Student: One target residue stands out to me: a tryptophan in a strand, with several binder residues gathered around it. The target is an archaeal molybdenum cofactor biosynthesis protein, MoaE, possibly just one domain of it. Its sequence is: MIGIYKKGEIDLYELISSIKDHPNINKAGAIVTFTGIMRGEEADKKVERLKIDSYKEMAEKVLKKIVDEEKGNGIIDIQIVHLIGEFMPGEDLVYVVVLGAHRQECFRTIEKVVNRYKTEAPLWKKEILENGKEYWVNNSHKS
The starting minibinder, 63 residues long, is: DDRPRVPFRFSVRDRRGEPVWLRASASLGSSFFVPDDDRIYRVTLDEQGNVSVRRVPPSDFQR

A model of the two together, with the target as the first chain:
Amino acid sequence: MIGIYKKGEIDLYELISSIKDHPNINKAGAIVTFTGIMRGEEADKKVERLKIDSYKEMAEKVLKKIVDEEKGNGIIDIQIVHLIGEFMPGEDLVYVVVLGAHRQECFRTIEKVVNRYKTEAPLWKKEILENGKEYWVNNSHKS
Amino acid sequence: DDRPRVPFRFSVRDRRGEPVWLRASASLGSSFFVPDDDRIYRVTLDEQGNVSVRRVPPSDFQR
Repeated sequence: MIGIYKKGEIDLYELISSIKDHPNINKAGAIVTFTGIMRGEEADKKVERLKIDSYKEMAEKVLKKIVDEEKGNGIIDIQIVHLIGEFMPGEDLVYVVVLGAHRQECFRTIEKVVNRYKTEAPLWKKEILENGKEYWVNNSHKS
Repeated sequence: DDRPRVPFRFSVRDRRGEPVWLRASASLGSSFFVPDDDRIYRVTLDEQGNVSVRRVPPSDFQR
């Protein structure tokens, strides 16, 4: 499961159920997940809403490339689902699911995948503050 | 890394060549995408606070 979906189209349970049906599940020893959620406060700013959109066709190509490049060496499958739409604090924005033989490779791989999609995929975010001001914002930066 | 975001403004050019000023909030040393019609721009805020804006063709998303 790799792609851009509207808010409410898919959830983490569907991804975990799907990845457990993998043909090579018998080689797996770990599933590791990342769920990105909307942060409603940062420093003294209160964010009321977050709007997320993408150039869908290009974003999905980038996500598929990341998955293809990060599979292997004990990593059996990787799923990336990014949601688009309007979000309130605490709502889910993105799911990354890594299926691997051993947990250590899963931990390293999920961190790398999360860092890559945030930098490489053409997704954009606009925060709407309680005072009505709107800002284009970066995805979380990891370096 | 929990680098704080700083507010700044940047511009893109419309079809008439006039600047369109937009607001952003981003960490120093980061970059992000911003849409404009059919185009996608990468906005970069470097470690010194310098802003650059570049149009990104579809092929660059493979990098």
What holds the two together?

Tutor: MoaE is the large subunit of molybdopterin synthase, and that tryptophan is Trp136. In the model, the binder's Ala24, Phe32, Val34 and Pro35 lie against it, while binder Arg23 and Ser25 pair with its backbone. To one side, binder Arg5 forms salt bridges with target Glu42 and Glu127. To the other, binder Phe33 meets target Ala121 and Pro122, Ile40 meets Tyr55 and Trp124, and Phe61, in the binder's helix, meets Met58 and Val62. Both the structures and the binding verdicts are computed from predicted models, not measured.

Student: Start beside the tryptophan, then. What does V34S do, in the binder's third strand?

Tutor: The variant ranks far worse, so the parent sequence stays as it is. Val34 rests on target Trp136; with Ser34, the model no longer settles on a way for the binder to sit. A likely reason is that serine is smaller and more polar, a poor partner for a large aromatic ring.

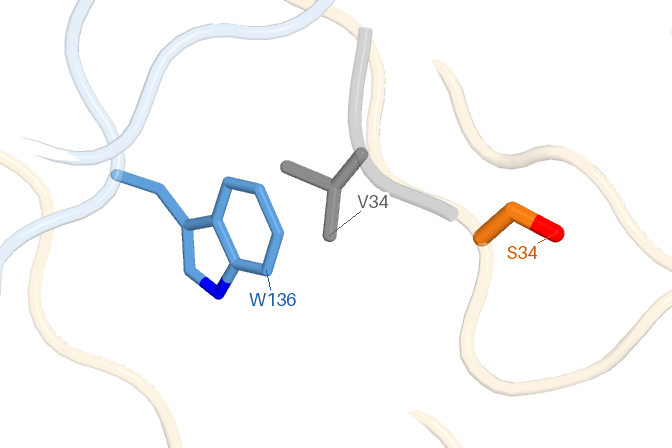
The V34S variant laid onto the earlier design's pose, with the old side chain gray, the new one orange and target Trp136 blue. Here and below, any dashes link polar atoms that lie close in one sampled model; the text counts only contacts that most of the models share.

Student: Now three mutations together: R9E in strand 1, R23P in strand 2 and D36H in strand 3. How does that variant do?

Tutor: It ranks better, and all three mutations are carried into the parent sequence. Yet the contacts hardly explain it. Positions 9 and 36 have no steady target contact before or after, and Pro23 keeps what Arg23 had: packing on target Tyr135 and backbone pairing with Trp136. Binder Gln62 also comes to rest on target Met58. Which mutation matters can't be told from this variant.

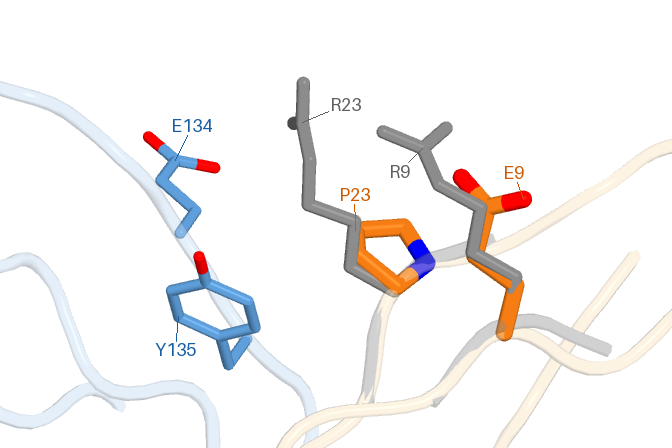
R23P and R9E, shown with target Glu134 and Tyr135.

Student: Next door to Pro23 is Ser25, also facing Tyr135. What about S25L alone?

Tutor: Computed binding goes down sharply, and the mutation is dropped. Ser25 touches target Tyr135 and pairs through its backbone with Trp136. With Leu25 in this parent, the predicted placement falls apart. Perhaps the larger side chain is hard to fit here, though the contacts alone don't prove it.

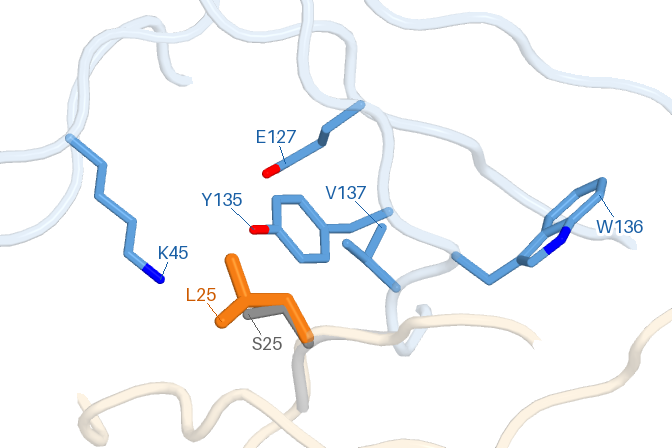
The S25L variant laid onto the earlier design's pose, with target Lys45, Glu127, Tyr135, Trp136 and Val137.

Student: Leu28 sits in a loop without any steady target contact. Does L28R change anything?

Tutor: It does: the variant ranks far worse, and Leu28 stays. No reliable docking position is predicted with Arg28. Since Leu28 wasn't holding the target, the contacts give no reason for the loss. A residue away from the interface can still matter to the prediction.

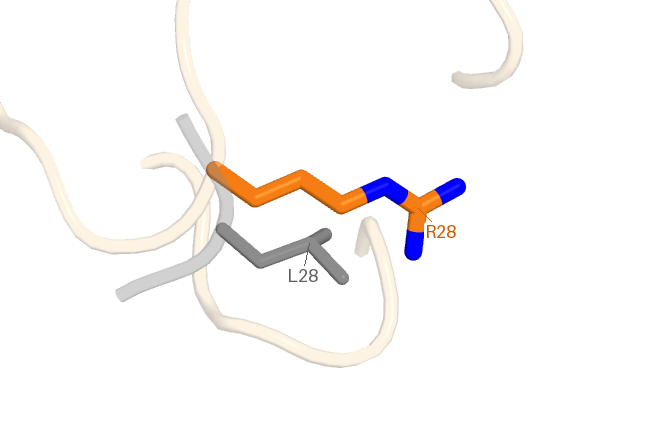
The L28R variant laid onto the earlier design's pose, where no target residue is close enough to be drawn.

Student: And A26Q, in strand 2, where the small alanine lies against target Asn138?

Tutor: This one also ranks far worse, leaving the parent sequence unchanged. Ala26's contact with Asn138 gives way to a model with no dependable pose. Glutamine could in principle hydrogen-bond with asparagine, but it is much larger than alanine, and size is the likelier problem.

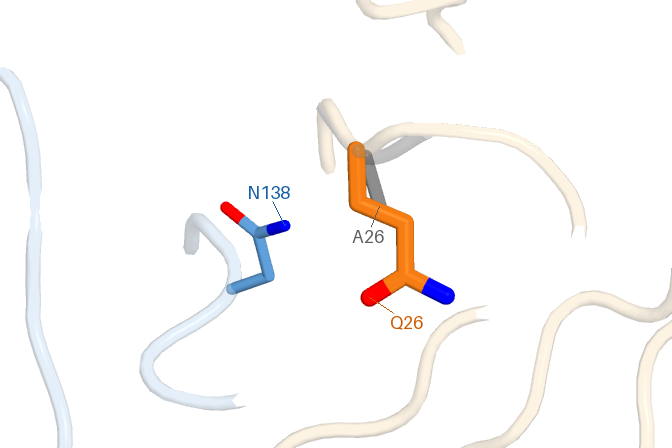
A26Q beside target Asn138.

Student: Here is a scattered trio: D2Y near the start of the chain, I40Q in strand 4 and Q62E in the helix. What happens?

Tutor: Computed binding falls a long way, and none of the three is kept. Before the change, Asp2 lies on target His141, Ile40 on Tyr55 and Trp124, and Gln62 on Met58. Afterwards there is no trustworthy arrangement to read. Putting polar glutamine against two aromatic residues is a plausible weakness, but the variant can't separate it from the other two mutations.

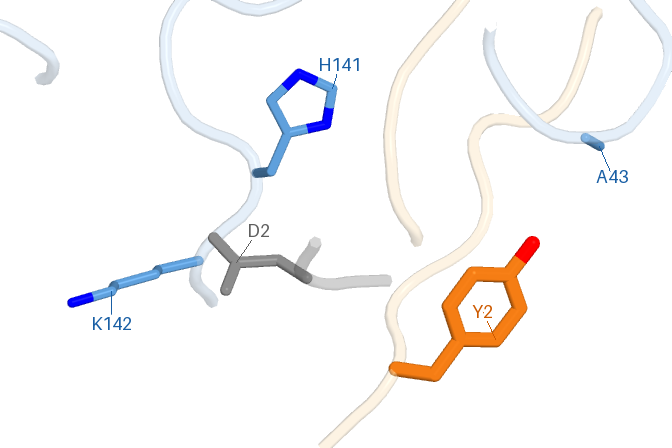
D2Y from the variant laid onto the earlier design's pose, near target Ala43, His141 and Lys142.

Student: What if the charge moves: R5L in the loop, A24R in strand 2, plus F32M in strand 3?

Tutor: That variant ranks far worse, and the parent sequence stands. Arg5 had salt bridges with target Glu42 and Glu127 and hydrogen bonds to Asn138; Ala24 lay on Trp136; Phe32 covered Trp136, Val137 and Asn138. The new model commits to no binding position. Leucine can't answer the two glutamates' charge, which may contribute, but the three effects are tangled together.

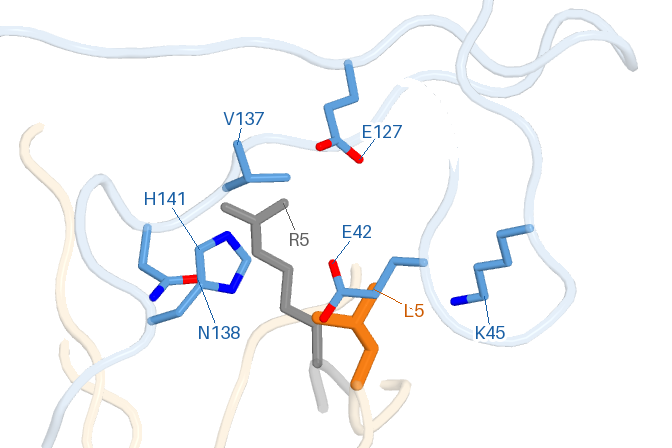
R5L from the variant laid onto the earlier design's pose, with target Glu42, Lys45, Glu127, Val137, Asn138 and His141.

Student: Then the very first residue, D1P?

Tutor: The ranking is about the same, so the mutation isn't adopted. Asp1 only grazes target His141, and Pro1 has no steady contact at all. There was little here to lose, which fits the flat result.

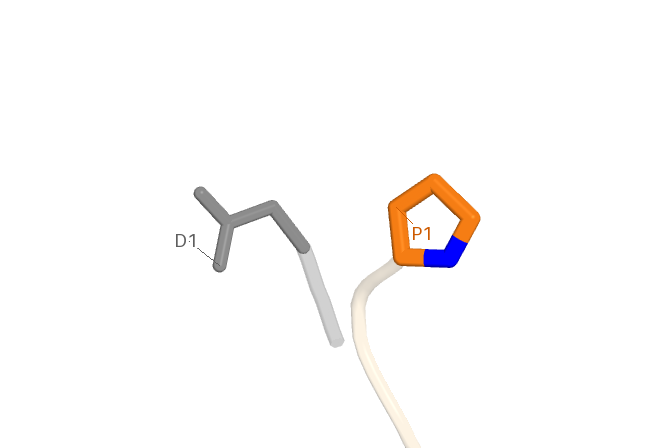
D1P, with the old binder laid onto the new pose and no target residue close enough to be drawn.

Student: Ser27 sits in the loop after strand 2, near target Asn138 and His141. How does S27D fare?

Tutor: It ranks better and becomes part of the parent sequence. Ser27 made only light contact with those two residues. Asp27 packs on Asn138, hydrogen-bonds to it through both side chain and backbone, and forms a salt bridge with target Lys142. The negative charge probably suits that lysine, even though target Glu42, also negative, is close by.

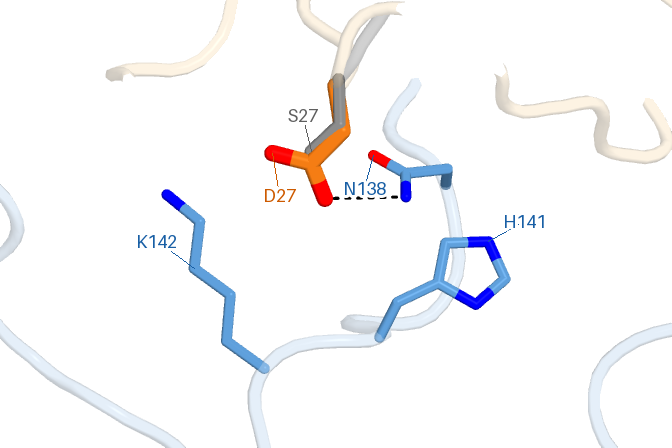
S27D with target Asn138, His141 and Lys142.

Student: Now a heavier change: R5Y, F33L and V34F at once. Does the interface tolerate it?

Tutor: Not in the prediction: computed binding drops steeply, and all three are left out. The parent has Arg5 bridging target Glu42 and Glu127, Phe33 on Ala121 and Pro122, and Val34 on Trp136. No firm pose survives to show what replaces them. Tyrosine lacks arginine's positive charge, one possible cause among three mutations.

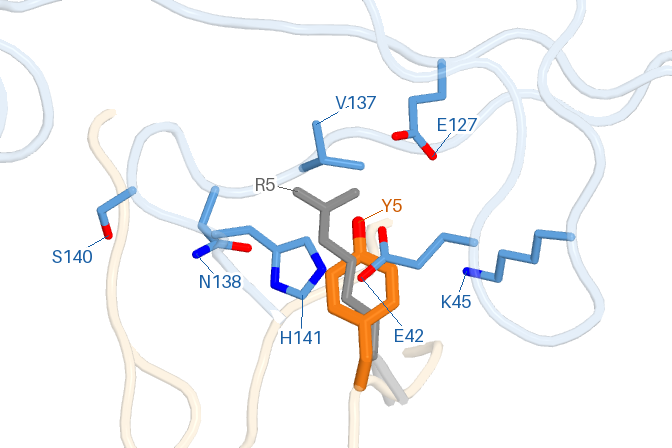
R5Y with target Glu42, Lys45, Glu127, Val137, Asn138, Ser140 and His141.

Student: Something gentler, I40L in strand 4. The two side chains are almost the same size.

Tutor: Even so, the variant ranks worse, though not drastically, and Ile40 is retained. Leu40 still packs on target Tyr55 and Trp124, and Arg5 gains a backbone hydrogen bond to Glu42. Elsewhere, though, Phe10 comes off Trp136, Phe61 comes off Val62, and Arg63 loses its backbone hydrogen bond to Lys65. The differently branched leucine may shift the binder slightly.

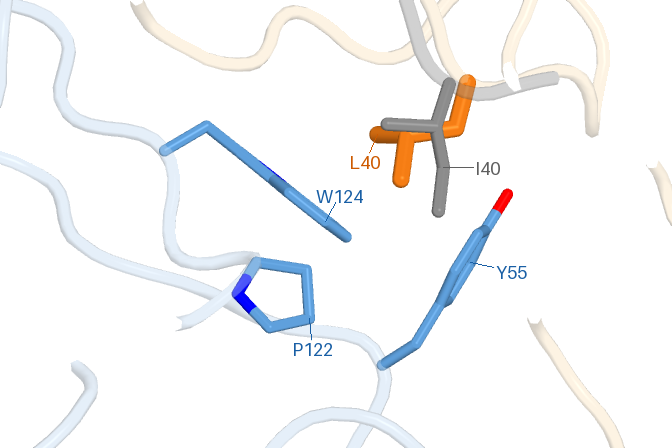
I40L near target Tyr55, Pro122 and Trp124.

Student: Position 40 again, now as I40F, combined with F33M and D38E. Where does that land?

Tutor: It ranks far worse, so the parent sequence doesn't change. Phe40 keeps the contacts with Tyr55 and Trp124, and position 38 has no steady contact either way. Met33, however, gives up Phe33's packing on target Ala121 and Pro122 for a faint touch on Leu123 and Trp124. Arg42's hydrogen bond to the backbone of Thr119 goes too, as do Phe61's packing on Val62 and Arg63's backbone bond to Lys65. Losing the aromatic ring at 33 may be part of the trouble, but the mutations came together.

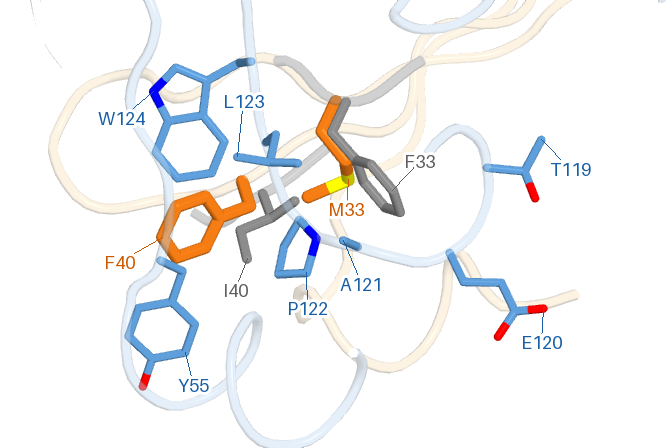
F33M and I40F with target Tyr55, Thr119, Glu120, Ala121, Pro122, Leu123 and Trp124.

Student: What about D2A, S30H and D38Q? Ser30 is the one touching target Asn138.

Tutor: The variant ranks far worse, and nothing is carried over. His30 only brushes Asn138 and Ser140, where Ser30 packed properly on Asn138. Asp2's light touch on target Lys142 disappears, and position 38 remains without a steady contact. Histidine's bulk may sit awkwardly at 30, but that is a guess within a triple change.

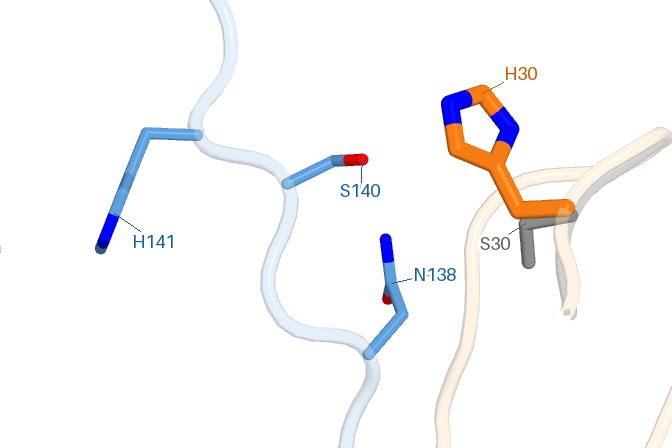
S30H with target Asn138, Ser140 and His141.

Student: S25L comes up again, this time with P57D in the loop before the helix and Q62L in the helix. Same mutation, different company: what now?

Tutor: This time computed binding goes up, and all three join the parent sequence. Leu25 packs on target Lys45 as well as Tyr135 and keeps the backbone pairing with Trp136. Leu62 rests on Lys61 as well as Met58, perhaps because leucine suits greasy methionine. Position 57 has no steady contact. There are costs: Arg5 loses its hydrogen bonds to Asn138, and Ala24 its packing on Trp136. S25L alone did badly in a parent that lacked Asp27, so its partners or that background may matter; the trials don't say which.

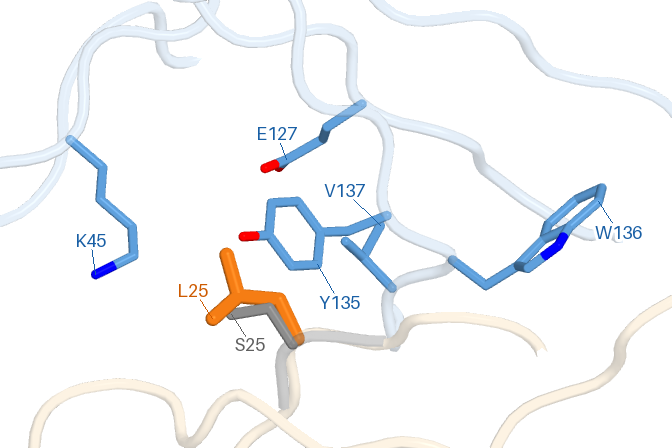
S25L with target Lys45, Glu127, Tyr135, Trp136 and Val137.

Student: Now L22R and A24N in strand 2, with F33Y in strand 3. Tyrosine at least keeps a ring.

Tutor: Still, the variant ranks far worse, and the parent sequence holds. Leu22 and Ala24 touch target Trp136 only lightly, whereas Phe33 packs on Ala121 and Pro122. The changed binder is given no convincing position. Three added polar groups near a largely greasy surface could be to blame, without any one being singled out.

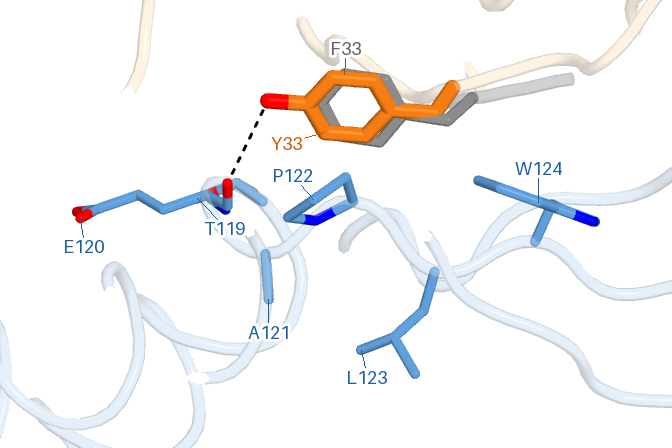
F33Y with target Thr119, Glu120, Ala121, Pro122, Leu123 and Trp124.

Student: Suppose everything stays greasy: L25I, F33I and F61I?

Tutor: Computed binding again goes down by a large margin, and none is accepted. Leu25 held Lys45 and Tyr135, Phe33 held Ala121 and Pro122, and Phe61 held Met58, Val62 and Pro122. With isoleucine at all three, the model can't place the binder with confidence. Two aromatic rings are gone, so greasiness alone may not be enough.

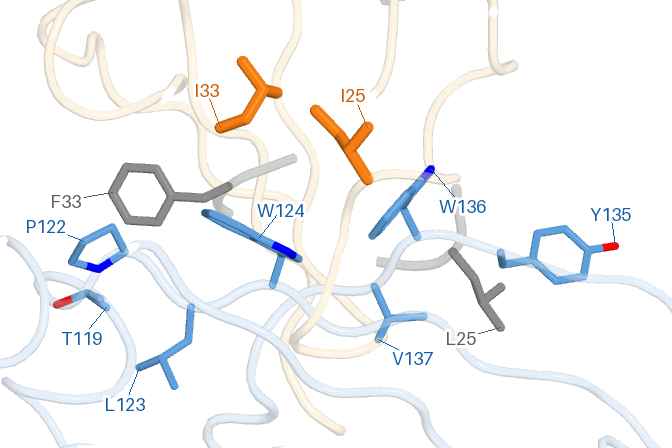
L25I and F33I from the variant laid onto the earlier design's pose, with target Thr119, Pro122, Leu123, Trp124, Tyr135, Trp136 and Val137.

Student: And D1E, R5P and L22I together?

Tutor: Far worse in the ranking, so Arg5 and its companions stay. Pro5 merely skims target Glu42 and Lys45, and both salt bridges, to Glu42 and Glu127, are gone. Ile22 touches Trp136 as lightly as Leu22 did, Glu1 loses a faint touch on Lys142, and Phe10 no longer packs on Trp136. The missing positive charge is the plainest loss, though not an isolated one.

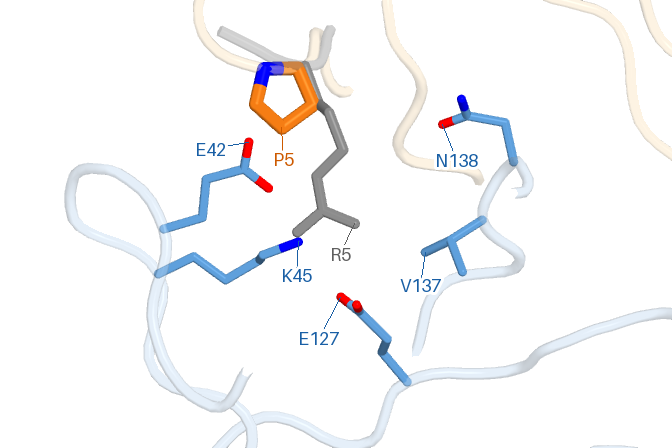
R5P with target Glu42, Lys45, Glu127, Val137 and Asn138.

Student: Phe10, in strand 1, packs on Trp136. What does F10W do, trading one aromatic for a bigger one?

Tutor: It ranks far worse, and Phe10 remains. Trp10 has only a marginal contact with target Trp136. Asp27 also loses its backbone hydrogen bond to Asn138, and Ser30 its packing there. This is a single mutation, so the drop belongs to it; the larger ring system probably doesn't fit as well.

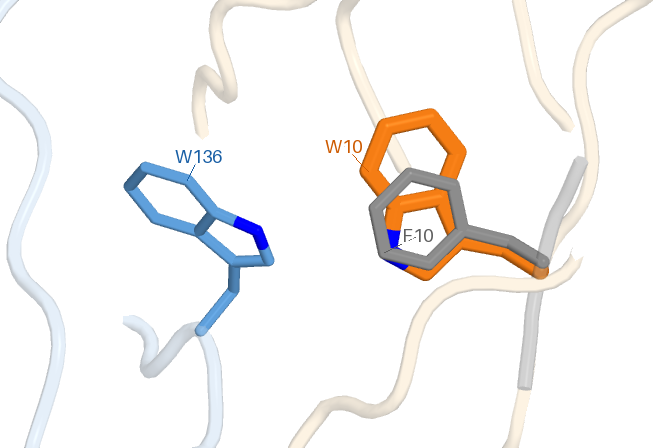
F10W beside target Trp136.

Student: Finally for my list, P23I, D27I and P58R. What becomes of Asp27's contacts?

Tutor: The variant ranks far worse, and the parent sequence is kept. Asp27 had packed on and hydrogen-bonded to target Asn138, Pro23 lay on Tyr135, and Pro58 on Tyr55. None of this can be traced in the new model, which has no settled pose. Isoleucine's side chain can't hydrogen-bond as aspartate's does, a likely handicap, but the other two mutations may share the blame.

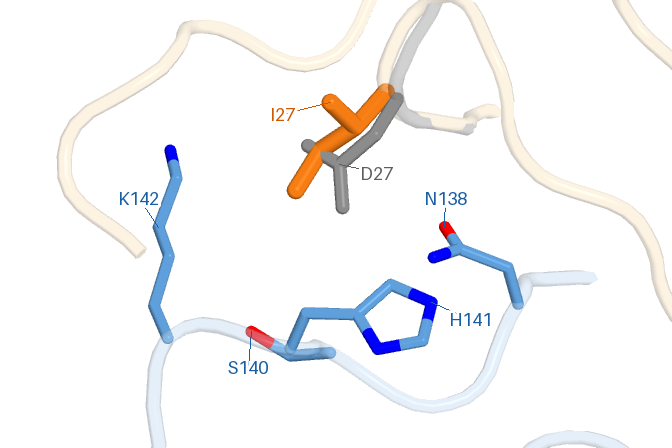
D27I from the variant laid onto the earlier design's pose, with target Asn138, Ser140, His141 and Lys142.

Student: So which design comes out on top, and what separates it from the start?

Tutor: The best is the parent sequence as it now stands, with R9E, R23P, D36H, S27D, S25L, P57D and Q62L. It ranks far better than the starting design, though whether it really binds is unknown. Its sequence is: DDRPRVPFEFSVRDRRGEPVWLPALADLGSSFFVPHDDRIYRVTLDEQGNVSVRRVDPSDFLR

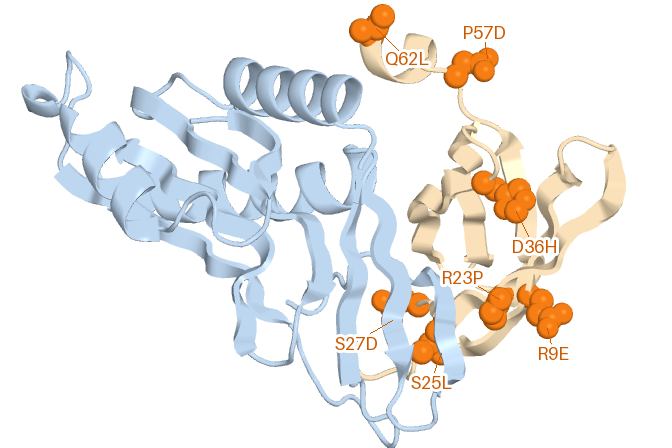
The whole final complex, with the target pale blue, the binder pale orange and the side chains that differ from the start as orange spheres.

Student: What, then, does this target want from a binder?

Tutor: The predictions favor a snug, greasy cover over target Trp136, with valine at 34 and phenylalanine at 10; serine at 34 and tryptophan at 10 each fail alone. Phenylalanine at 33, against Ala121 and Pro122, looks worth keeping: leucine, methionine, tyrosine and isoleucine all sit in losing variants, though always with other mutations. At 40, facing Tyr55 and Trp124, isoleucine is favored, and even leucine costs something.

Around that core, charge and size count. Arginine at 5 suits Glu42 and Glu127; every uncharged replacement appears in a losing group. Aspartate at 27 suits the Asn138 and Lys142 corner, and is the clearest single gain. Alanine at 26 should stay small. Leucines at 25 and 62 belong to a winning trio, but leucine at 25 failed alone earlier, so it is best treated as dependent on its surroundings.

What to avoid is polar or oversized side chains at tight greasy contacts, and the assumption that a residue without target contacts is free to change, as Leu28 shows.